Interviewer: How does a binder cover a nonpolar patch when charged side chains surround it?

Designer: That is the problem on this nuclease from an unclassified Caudoviricetes virus. The site mixes alanines, leucine and phenylalanine with arginines, lysine and aspartates, which are costly to bury without partners. The structures and binding effects I describe, however plausible, are only predictions.

Interviewer: The target sequence is: MKTPVPPPPGLKTFPAPKKRRGTPEADFQRALVRDLRSILLPPFVLHHSANEVRRGGREGRIAQGIAEGMGVHPGFADLVLLSAKQTVFFELKSATGTLSEDQIAFRDFVRGQGHGWALVRTLDDALAALKAFGIPTRIKRT

The starting nanobody is: QVQLVESGGGLVQVGGSLRLSCVVSGSDIIDAILGWYRQAPGKRREMVADIYGGGSTDYAGSVKGRFTISRDNAKKTSYLQMNNVKPEDTGVYYCRLVKGKSYWGQGTQVTVSS

Backbone model:
């Protein structure tokens, strides 16, 4: 007689309410976008991919299905930088945040296509990535 | 001229450990992205690990929890610690530096035997 496989310990649950303004992640993203726009040299476009979907129960699954039907790609990066040099995707995470399987798949895909992709936990991470990809900035080297 | 030289490859038994090194000459590595890629015979080259200038790391799913990338900016060196190796880890391992453009090493062979 086979026993049921128990669910993984520590299975992540998202808060049932939609992401609200003023969360630490949203505050970091807002500050990062402001700082990057002040630092980047034109021409560039820095875009927030508004691909957040409300989570929770049947309503969350319906909303996700609608978003995907409209062309939202699961795991798409939080920010896209378009520049003359190249396209760079930024995935924003807290100090302890980890990539989802969808985010890993997206990372591997865009790197395979020759685009930049970087994990960003701090402004310094973003600045280092901009330098590594050769993106012009107002920040002088020391 | 920027050059990347890998070392530390060789034969390793299944379940064993091996440490790869990549020394960069001709440039500092501050702010650069350092990576390790691998290619098995008949397969496409695949990403194994990246380490960003700020210290964040990123791994292929197949090596996560077993491999660790690290860097020493003062020594201009990237390391790949390979633990609990499996036969599918066999291949040529290439060091990558992203600084303006990509630079590649010549590769070091890793062979996992039972």
């Amino acid at each position: 007689m086979k026993t049921p496989v128990p669910p993984p310990p520590g299975l992540k649950t998202f808060p049932a309410p939609k992401k609200r303004r003023g969360t630490p992640e949203a505050d970091f993203q807002r500050a990062l976008v402001r700082d990057l726009r002040s630092i980047l040299l034109p021409p560039f476009v820095l875009h927030h991919s508004a691909n957040e979907v409300r989570r929770g129960g049947r309503e969350g699954r319906i909303a996700q299905g609608i978003a995907e039907g409209m062309g939202v790609h699961p795991g798409f990066a939080d920010l896209v930088l378009l520049s003359a040099k190249q396209t760079v995707f930024f995935e924003l995470k807290s100090a302890t945040g980890t990539l989802s399987e969808d985010q890993i798949a997206f990372r591997d895909f865009v790197r395979g296509q020759g685009h930049g992709w970087a994990l960003v936990r701090t402004l310094d991470d973003a600045l280092a990535a901009l330098k590594a990809f050769g993106i012009p900035t107002r920040i002088k080297r020391t | 001229q920027v050059q990347l030289v890998e070392s530390g490859g060789g034969l390793v038994q299944v379940g064993g450990s091996l440490r790869l090194s990549c020394v960069v000459s001709g440039s500092d590595i501050i702010d650069a992205i350092l990576g390790w890629y691998r290619q098995a015979p008949g397969k496409r080259r695949e990403m194994v690990a990246d380490i960003y200038g700020g210290g964040s790391t990123d791994y292929a799913g197949s090596v996560k929890g077993r491999f660790t990338i690290s860097r020493d900016n003062a020594k201009k060196t990237s390391y790949l610690q390979m633990n609990n190796v499996k036969p599918e880890d066999t291949g040529v391992y290439y060091c990558r530096l992203v600084k303006g453009k990509s630079y590649w090493g010549q590769g070091t062979q890793v062979t996992v035997s039972s």

Numbering is sequential along each chain. Where do they meet?

Designer: Binder D50 and D58 form salt bridges with target R111 and R107, respectively, while binder I33 and V98 cover target A132 and F133. This design is the reference until something outperforms it.

Interviewer: Does the S56→N + D58→S variant bind less well than the reference?

Designer: Yes, less well, by prediction. Binder S56 only grazes target R121 and D125, whereas D58 pairs with target R107. Losing that charge may matter, but the variant cannot be placed reliably, and the edits are not separated.

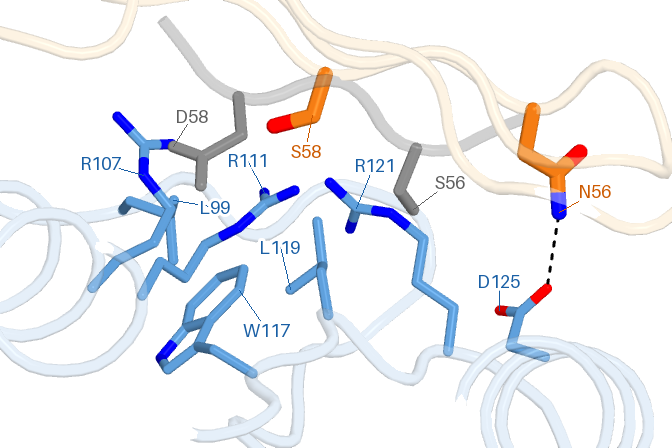
S56→N + D58→S near target R107, R121 and D125, with old side chains gray, new ones orange and target residues blue. These views use one predicted model apiece and draw its polar contacts as dashes; the text counts only contacts that most of the models share.

Interviewer: Evaluate S56→H: better binder, worse binder, or equivalent?

Designer: A worse predicted binder. Histidine puts a ring where serine just reaches target R121 and D125. Its own contacts are uncertain, so the cause stays open.

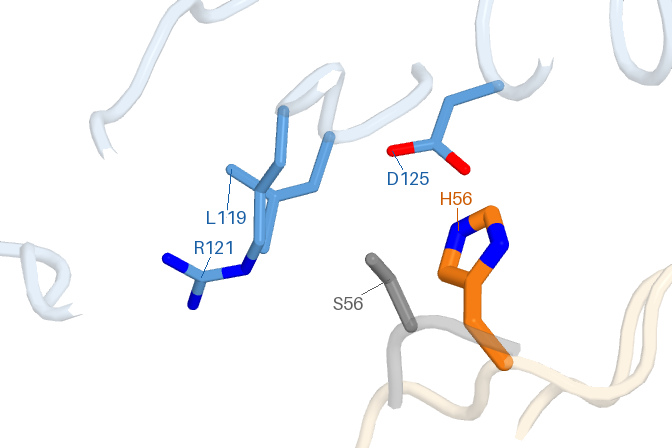
S56→H beside target L119, R121 and D125.

Interviewer: Does Y52→G + G53→Q weaken binding?

Designer: Yes, it is predicted to. Binder Y52 hydrogen-bonds to target R111 and rests against A118 and L119, while binder G53 skims target A128. Removing the ring could leave a gap, and glutamine could crowd the loop, but no dependable pose settles this.

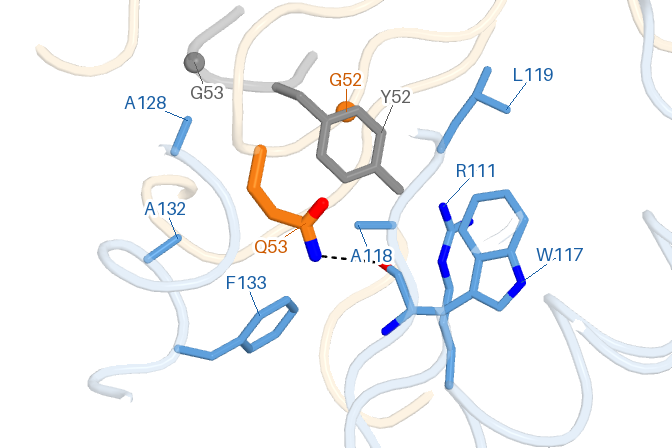
Y52→G + G53→Q with target R111, A118, L119 and A128.

Interviewer: Is the A32→N + K99→R variant tighter or looser than the reference?

Designer: Looser, as modelled. Both original binder residues make only glancing contact with target A132. Larger replacements may fit poorly, though their placement is unresolved.

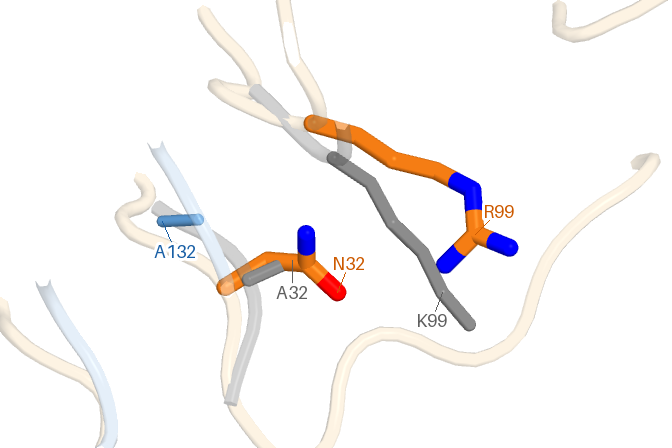
A32→N + K99→R around target A132.

Interviewer: Does Y52→F + D58→G bind less well?

Designer: Yes, that is the prediction. Phenylalanine lacks the hydroxyl available for bonding to target R111, and glycine cannot pair with target R107. Either loss could contribute, and the variant has no trustworthy pose.

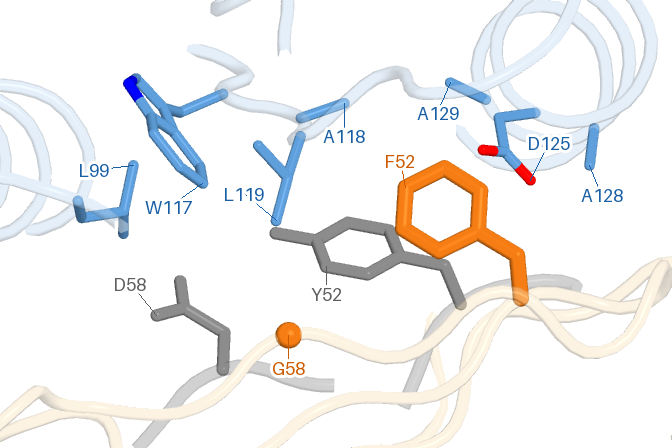
Y52→F + D58→G near target W117, A118 and L119.

Interviewer: Evaluate I33→A + G100→N: better, worse, or equivalent?

Designer: Worse, by prediction, with an uncertain binding geometry. Binder I33 covers target A132 and F133, and binder G100 bonds to A132 backbone to backbone. Alanine offers less nonpolar surface, and asparagine may restrict the loop.

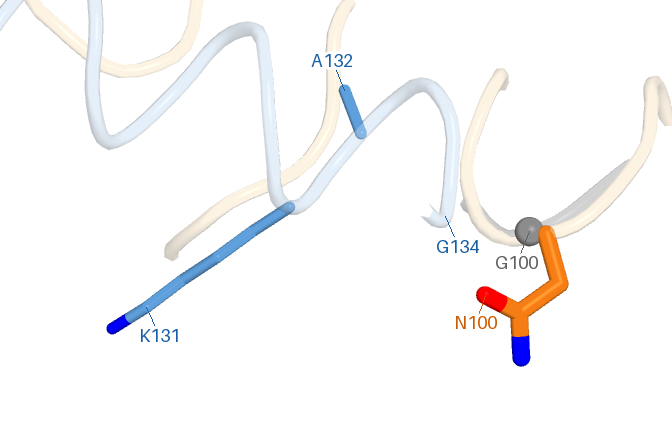
G100→N overlaid on the reference pose, near target K131, A132 and G134.

Interviewer: Does D50→E + G54→N weaken binding?

Designer: No, it greatly strengthens predicted binding, and both edits enter the reference. Binder E50 keeps the salt bridge to target R111. Where glycine hardly reaches the target, N54 hydrogen-bonds to D125 and the D124 backbone and lies against A128.

Elsewhere, binder Y52 gains contact with target A128, and the binder's G100 backbone bonds to target Q86. Binder D31 loses its salt bridge to target K131 and its contact with A128, and binder I33 leaves target F133. The new bonds plausibly help, but this step cannot divide the credit.

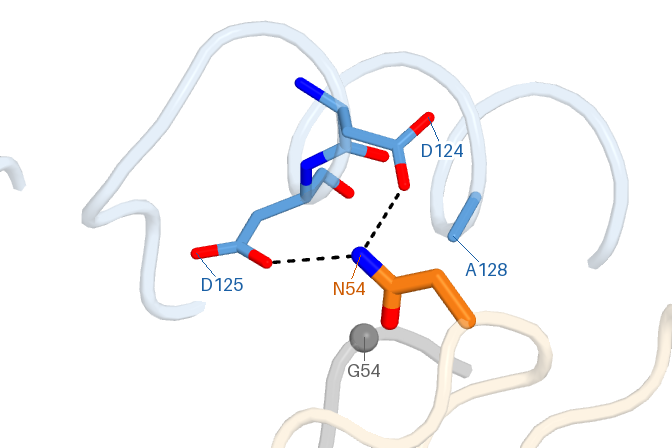
G54→N with target D124, D125 and A128.

Interviewer: Relative to that reference, is N54→D tighter or looser?

Designer: Far looser, as computed. Aspartate resembles asparagine in shape, but its side chain cannot donate hydrogen bonds and would bring negative charge toward target D124 and D125. Repulsion is an inference, since no reliable pose emerges.

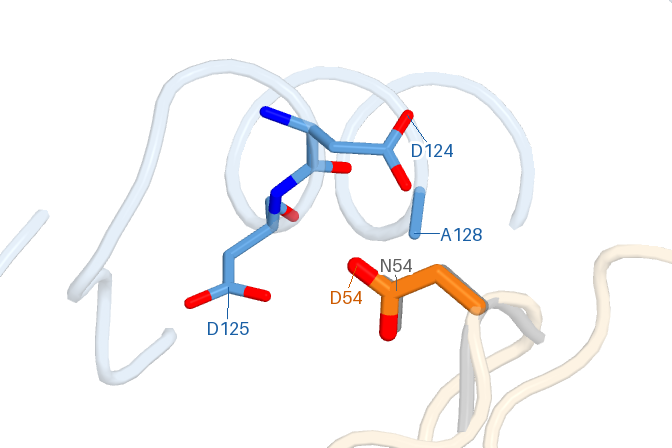
N54→D overlaid on the reference pose, beside target D124, D125 and A128.

Interviewer: Does Y52→V bind less well?

Designer: Yes, much less well in the prediction. In this reference, binder Y52 touches target A118 and A128 and hydrogen-bonds to the L119 backbone. Valine retains only the A128 contact, suggesting it is too short to fill the space.

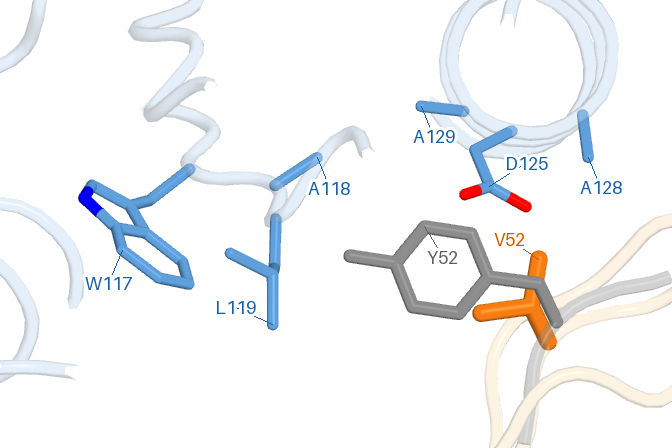
Y52→V among target A118, L119 and A128.

Interviewer: Evaluate D31→N + S56→N: better, worse, or equivalent?

Designer: A worse binder, as modelled. Binder residue 31 still leans on target K131, but N56 touches target D125 without serine's hydrogen bond. Binder I33 regains target F133, while binder V98 loses target A132. The missing bond may matter, though neither edit is isolated.

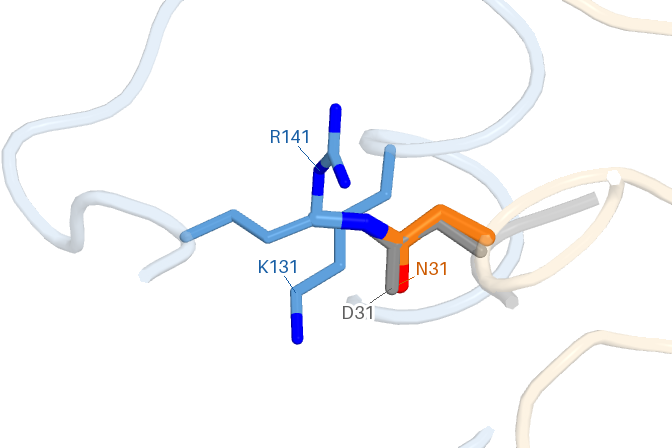
D31→N near target K131 and R141.

Interviewer: Does N54→G + S56→N weaken binding?

Designer: Yes, predicted binding falls sharply. Glycine gives up the bonds to target D124 and D125. Binder N56 touches D125 but bonds instead to the target's L119 backbone. Binder Y52 and G100 lose target A128 and Q86, respectively. Binder I33 regains target F133 and binder D58 pairs with target R107 again, apparently without compensating.

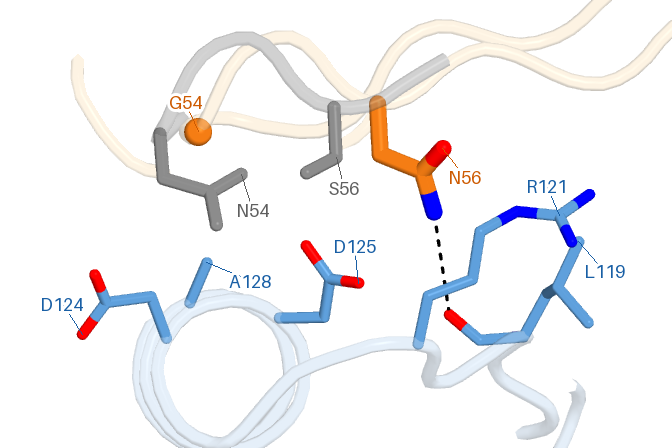
N54→G + S56→N with target L119, D124, D125 and A128.

Interviewer: Is N54→S tighter or looser?

Designer: Looser, by prediction. Serine still hydrogen-bonds to target D125, but merely touches D124 and loses A128. This single edit suggests that asparagine's longer amide helps by reaching the target backbone as well.

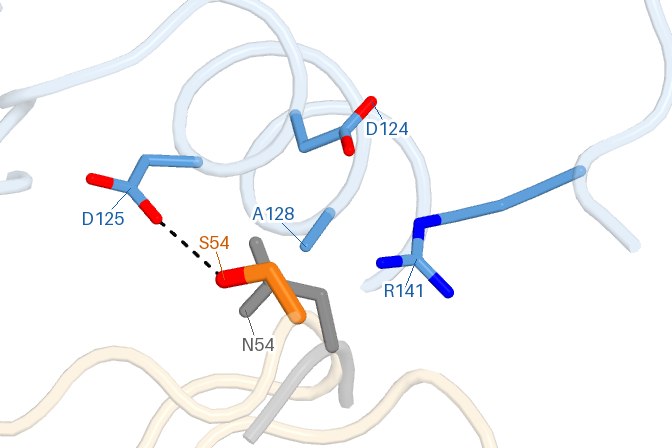
N54→S beside target D124, D125 and A128.

Interviewer: Does R96→D + V98→D bind less well?

Designer: Yes, far less well, as computed. Binder R96 sits near the like-charged target R111, so reversal looks attractive. However, binder V98 covers target A132 and F133, where burying a carboxylate should be costly. With no credible pose, I cannot assign the loss to either edit.

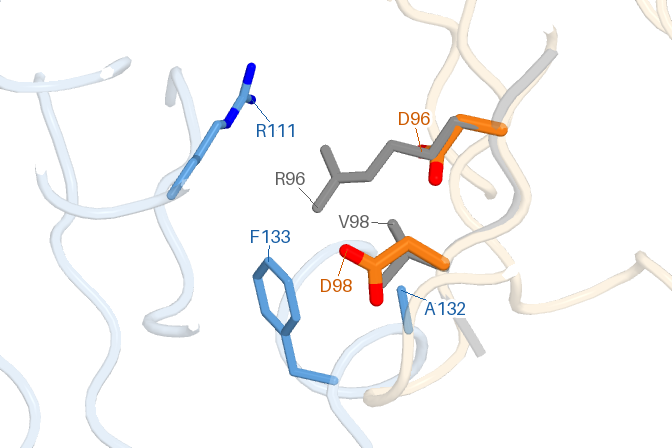
R96→D + V98→D overlaid on the reference pose, with target R111, A132 and F133.

Interviewer: Evaluate D58→E: better, worse, or equivalent?

Designer: Equivalent in the prediction, so the reference keeps D58. Glutamate preserves the contact with target L119 and adds a salt bridge to R121. The attraction may only repay the cost of shedding water and ordering a longer side chain.

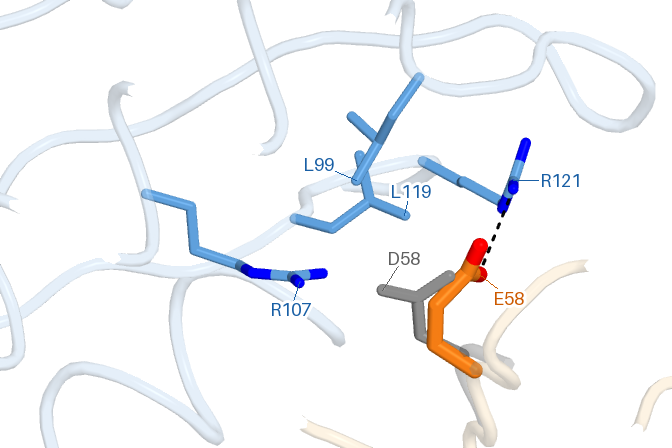
D58→E near target R107, L119 and R121.

Interviewer: Does Y52→L weaken binding?

Designer: No, it strengthens predicted binding, and L52 joins the reference. Leucine gives up tyrosine's contact with target A118 and its bond to the L119 backbone, settling against D125 and A128. Binder I33 also recovers target F133. Leucine reaches farther than valine and is less bulky than tyrosine, so fit may outweigh that hydrogen bond.

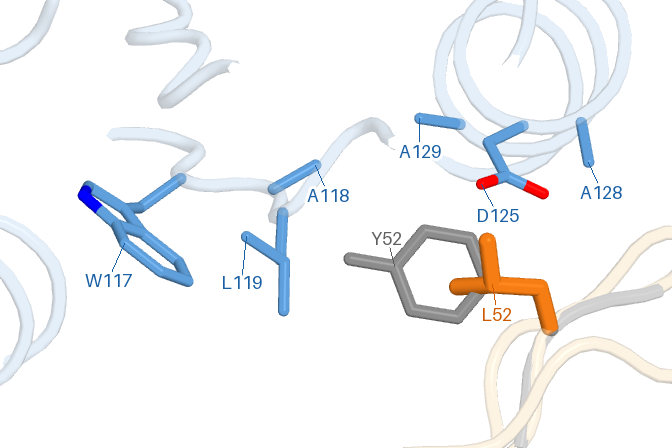
Y52→L among target A118, L119, D125 and A128.

Interviewer: Is D31→F tighter or looser than this reference?

Designer: Much looser, as modelled. Binder D31 lies against target K131, and phenylalanine replaces a small acid with a bulky ring beside that positive charge. This may be a poor match, but the variant's contacts cannot be established.

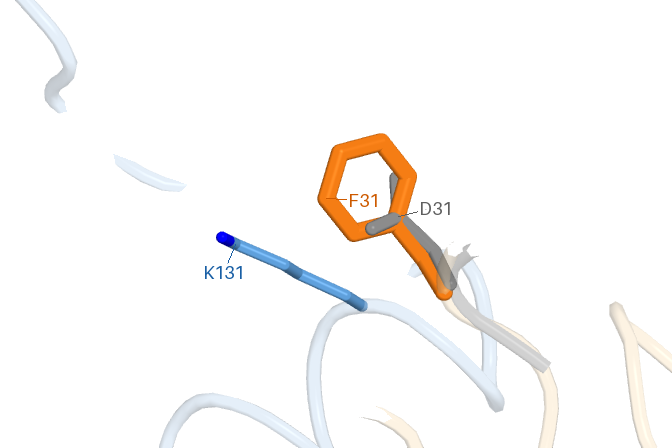
D31→F overlaid on the reference pose, beside target K131.

Interviewer: Does S56→R + G100→Q bind less well?

Designer: No, about as well by prediction, and neither edit is kept. Binder R56 replaces serine's hydrogen bond to target D125 with a salt bridge and bonds to the L119 backbone, but approaches the positive R121. Binder Q100 preserves the backbone bonds to target Q86 and A132. Binder D58 gains a salt bridge to R121, while binder V98 loses A132. Gains and costs may cancel.

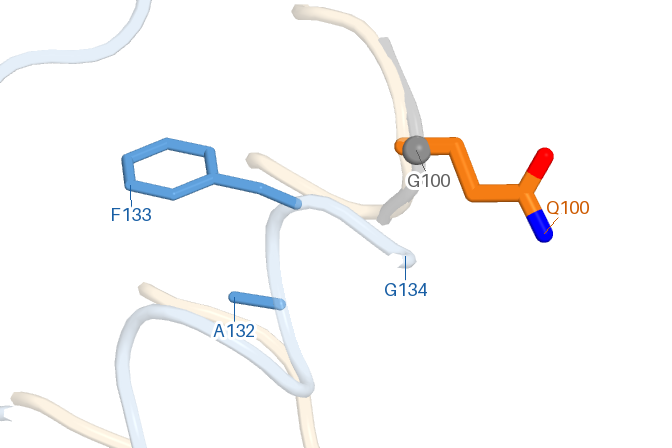
G100→Q with target A132, F133 and G134.

Interviewer: Which design comes out best overall?

Designer: The one carrying D50→E + Y52→L + G54→N, predicted to bind far better than the start, with a confidently modelled interface. Its sequence is: QVQLVESGGGLVQVGGSLRLSCVVSGSDIIDAILGWYRQAPGKRREMVAEILGNGSTDYAGSVKGRFTISRDNAKKTSYLQMNNVKPEDTGVYYCRLVKGKSYWGQGTQVTVSS

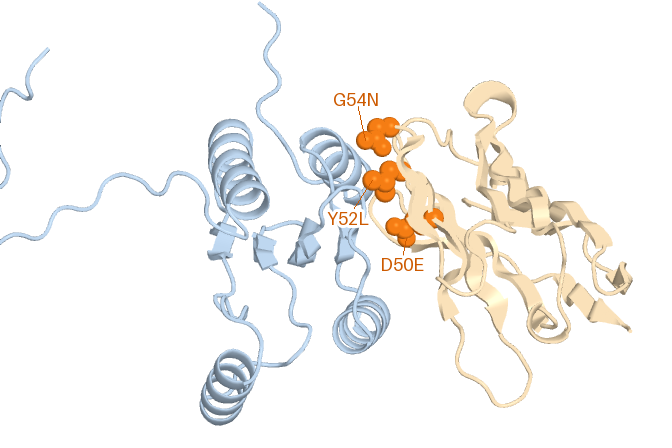
The final complex, with the target pale blue, the binder pale orange and the side chains changed from the start as orange spheres.

Interviewer: What does this target want from a binder?

Designer: The predictions favor a neutral amide at binder position 54, bonding to target D125 and the D124 backbone, and leucine at 52, fitted against D125 and A128. Single edits support both choices.

Other preferences are less certain. Binder E50 and Y37 engage target R111, though glutamate's advantage over aspartate is never isolated. Nonpolar binder I33 and V98 cover target A132 and F133, binder S56 bonds to target D125, and binder position 100 works through its backbone.

The predictions argue against an acid or a shorter residue at 54, valine at 52, phenylalanine at 31, and acids at 96 and 98 together. Extra salt bridges from 56 or 58 bring no clear gain. They favor close nonpolar fit, with hydrogen-bond donors facing the target's acidic helix.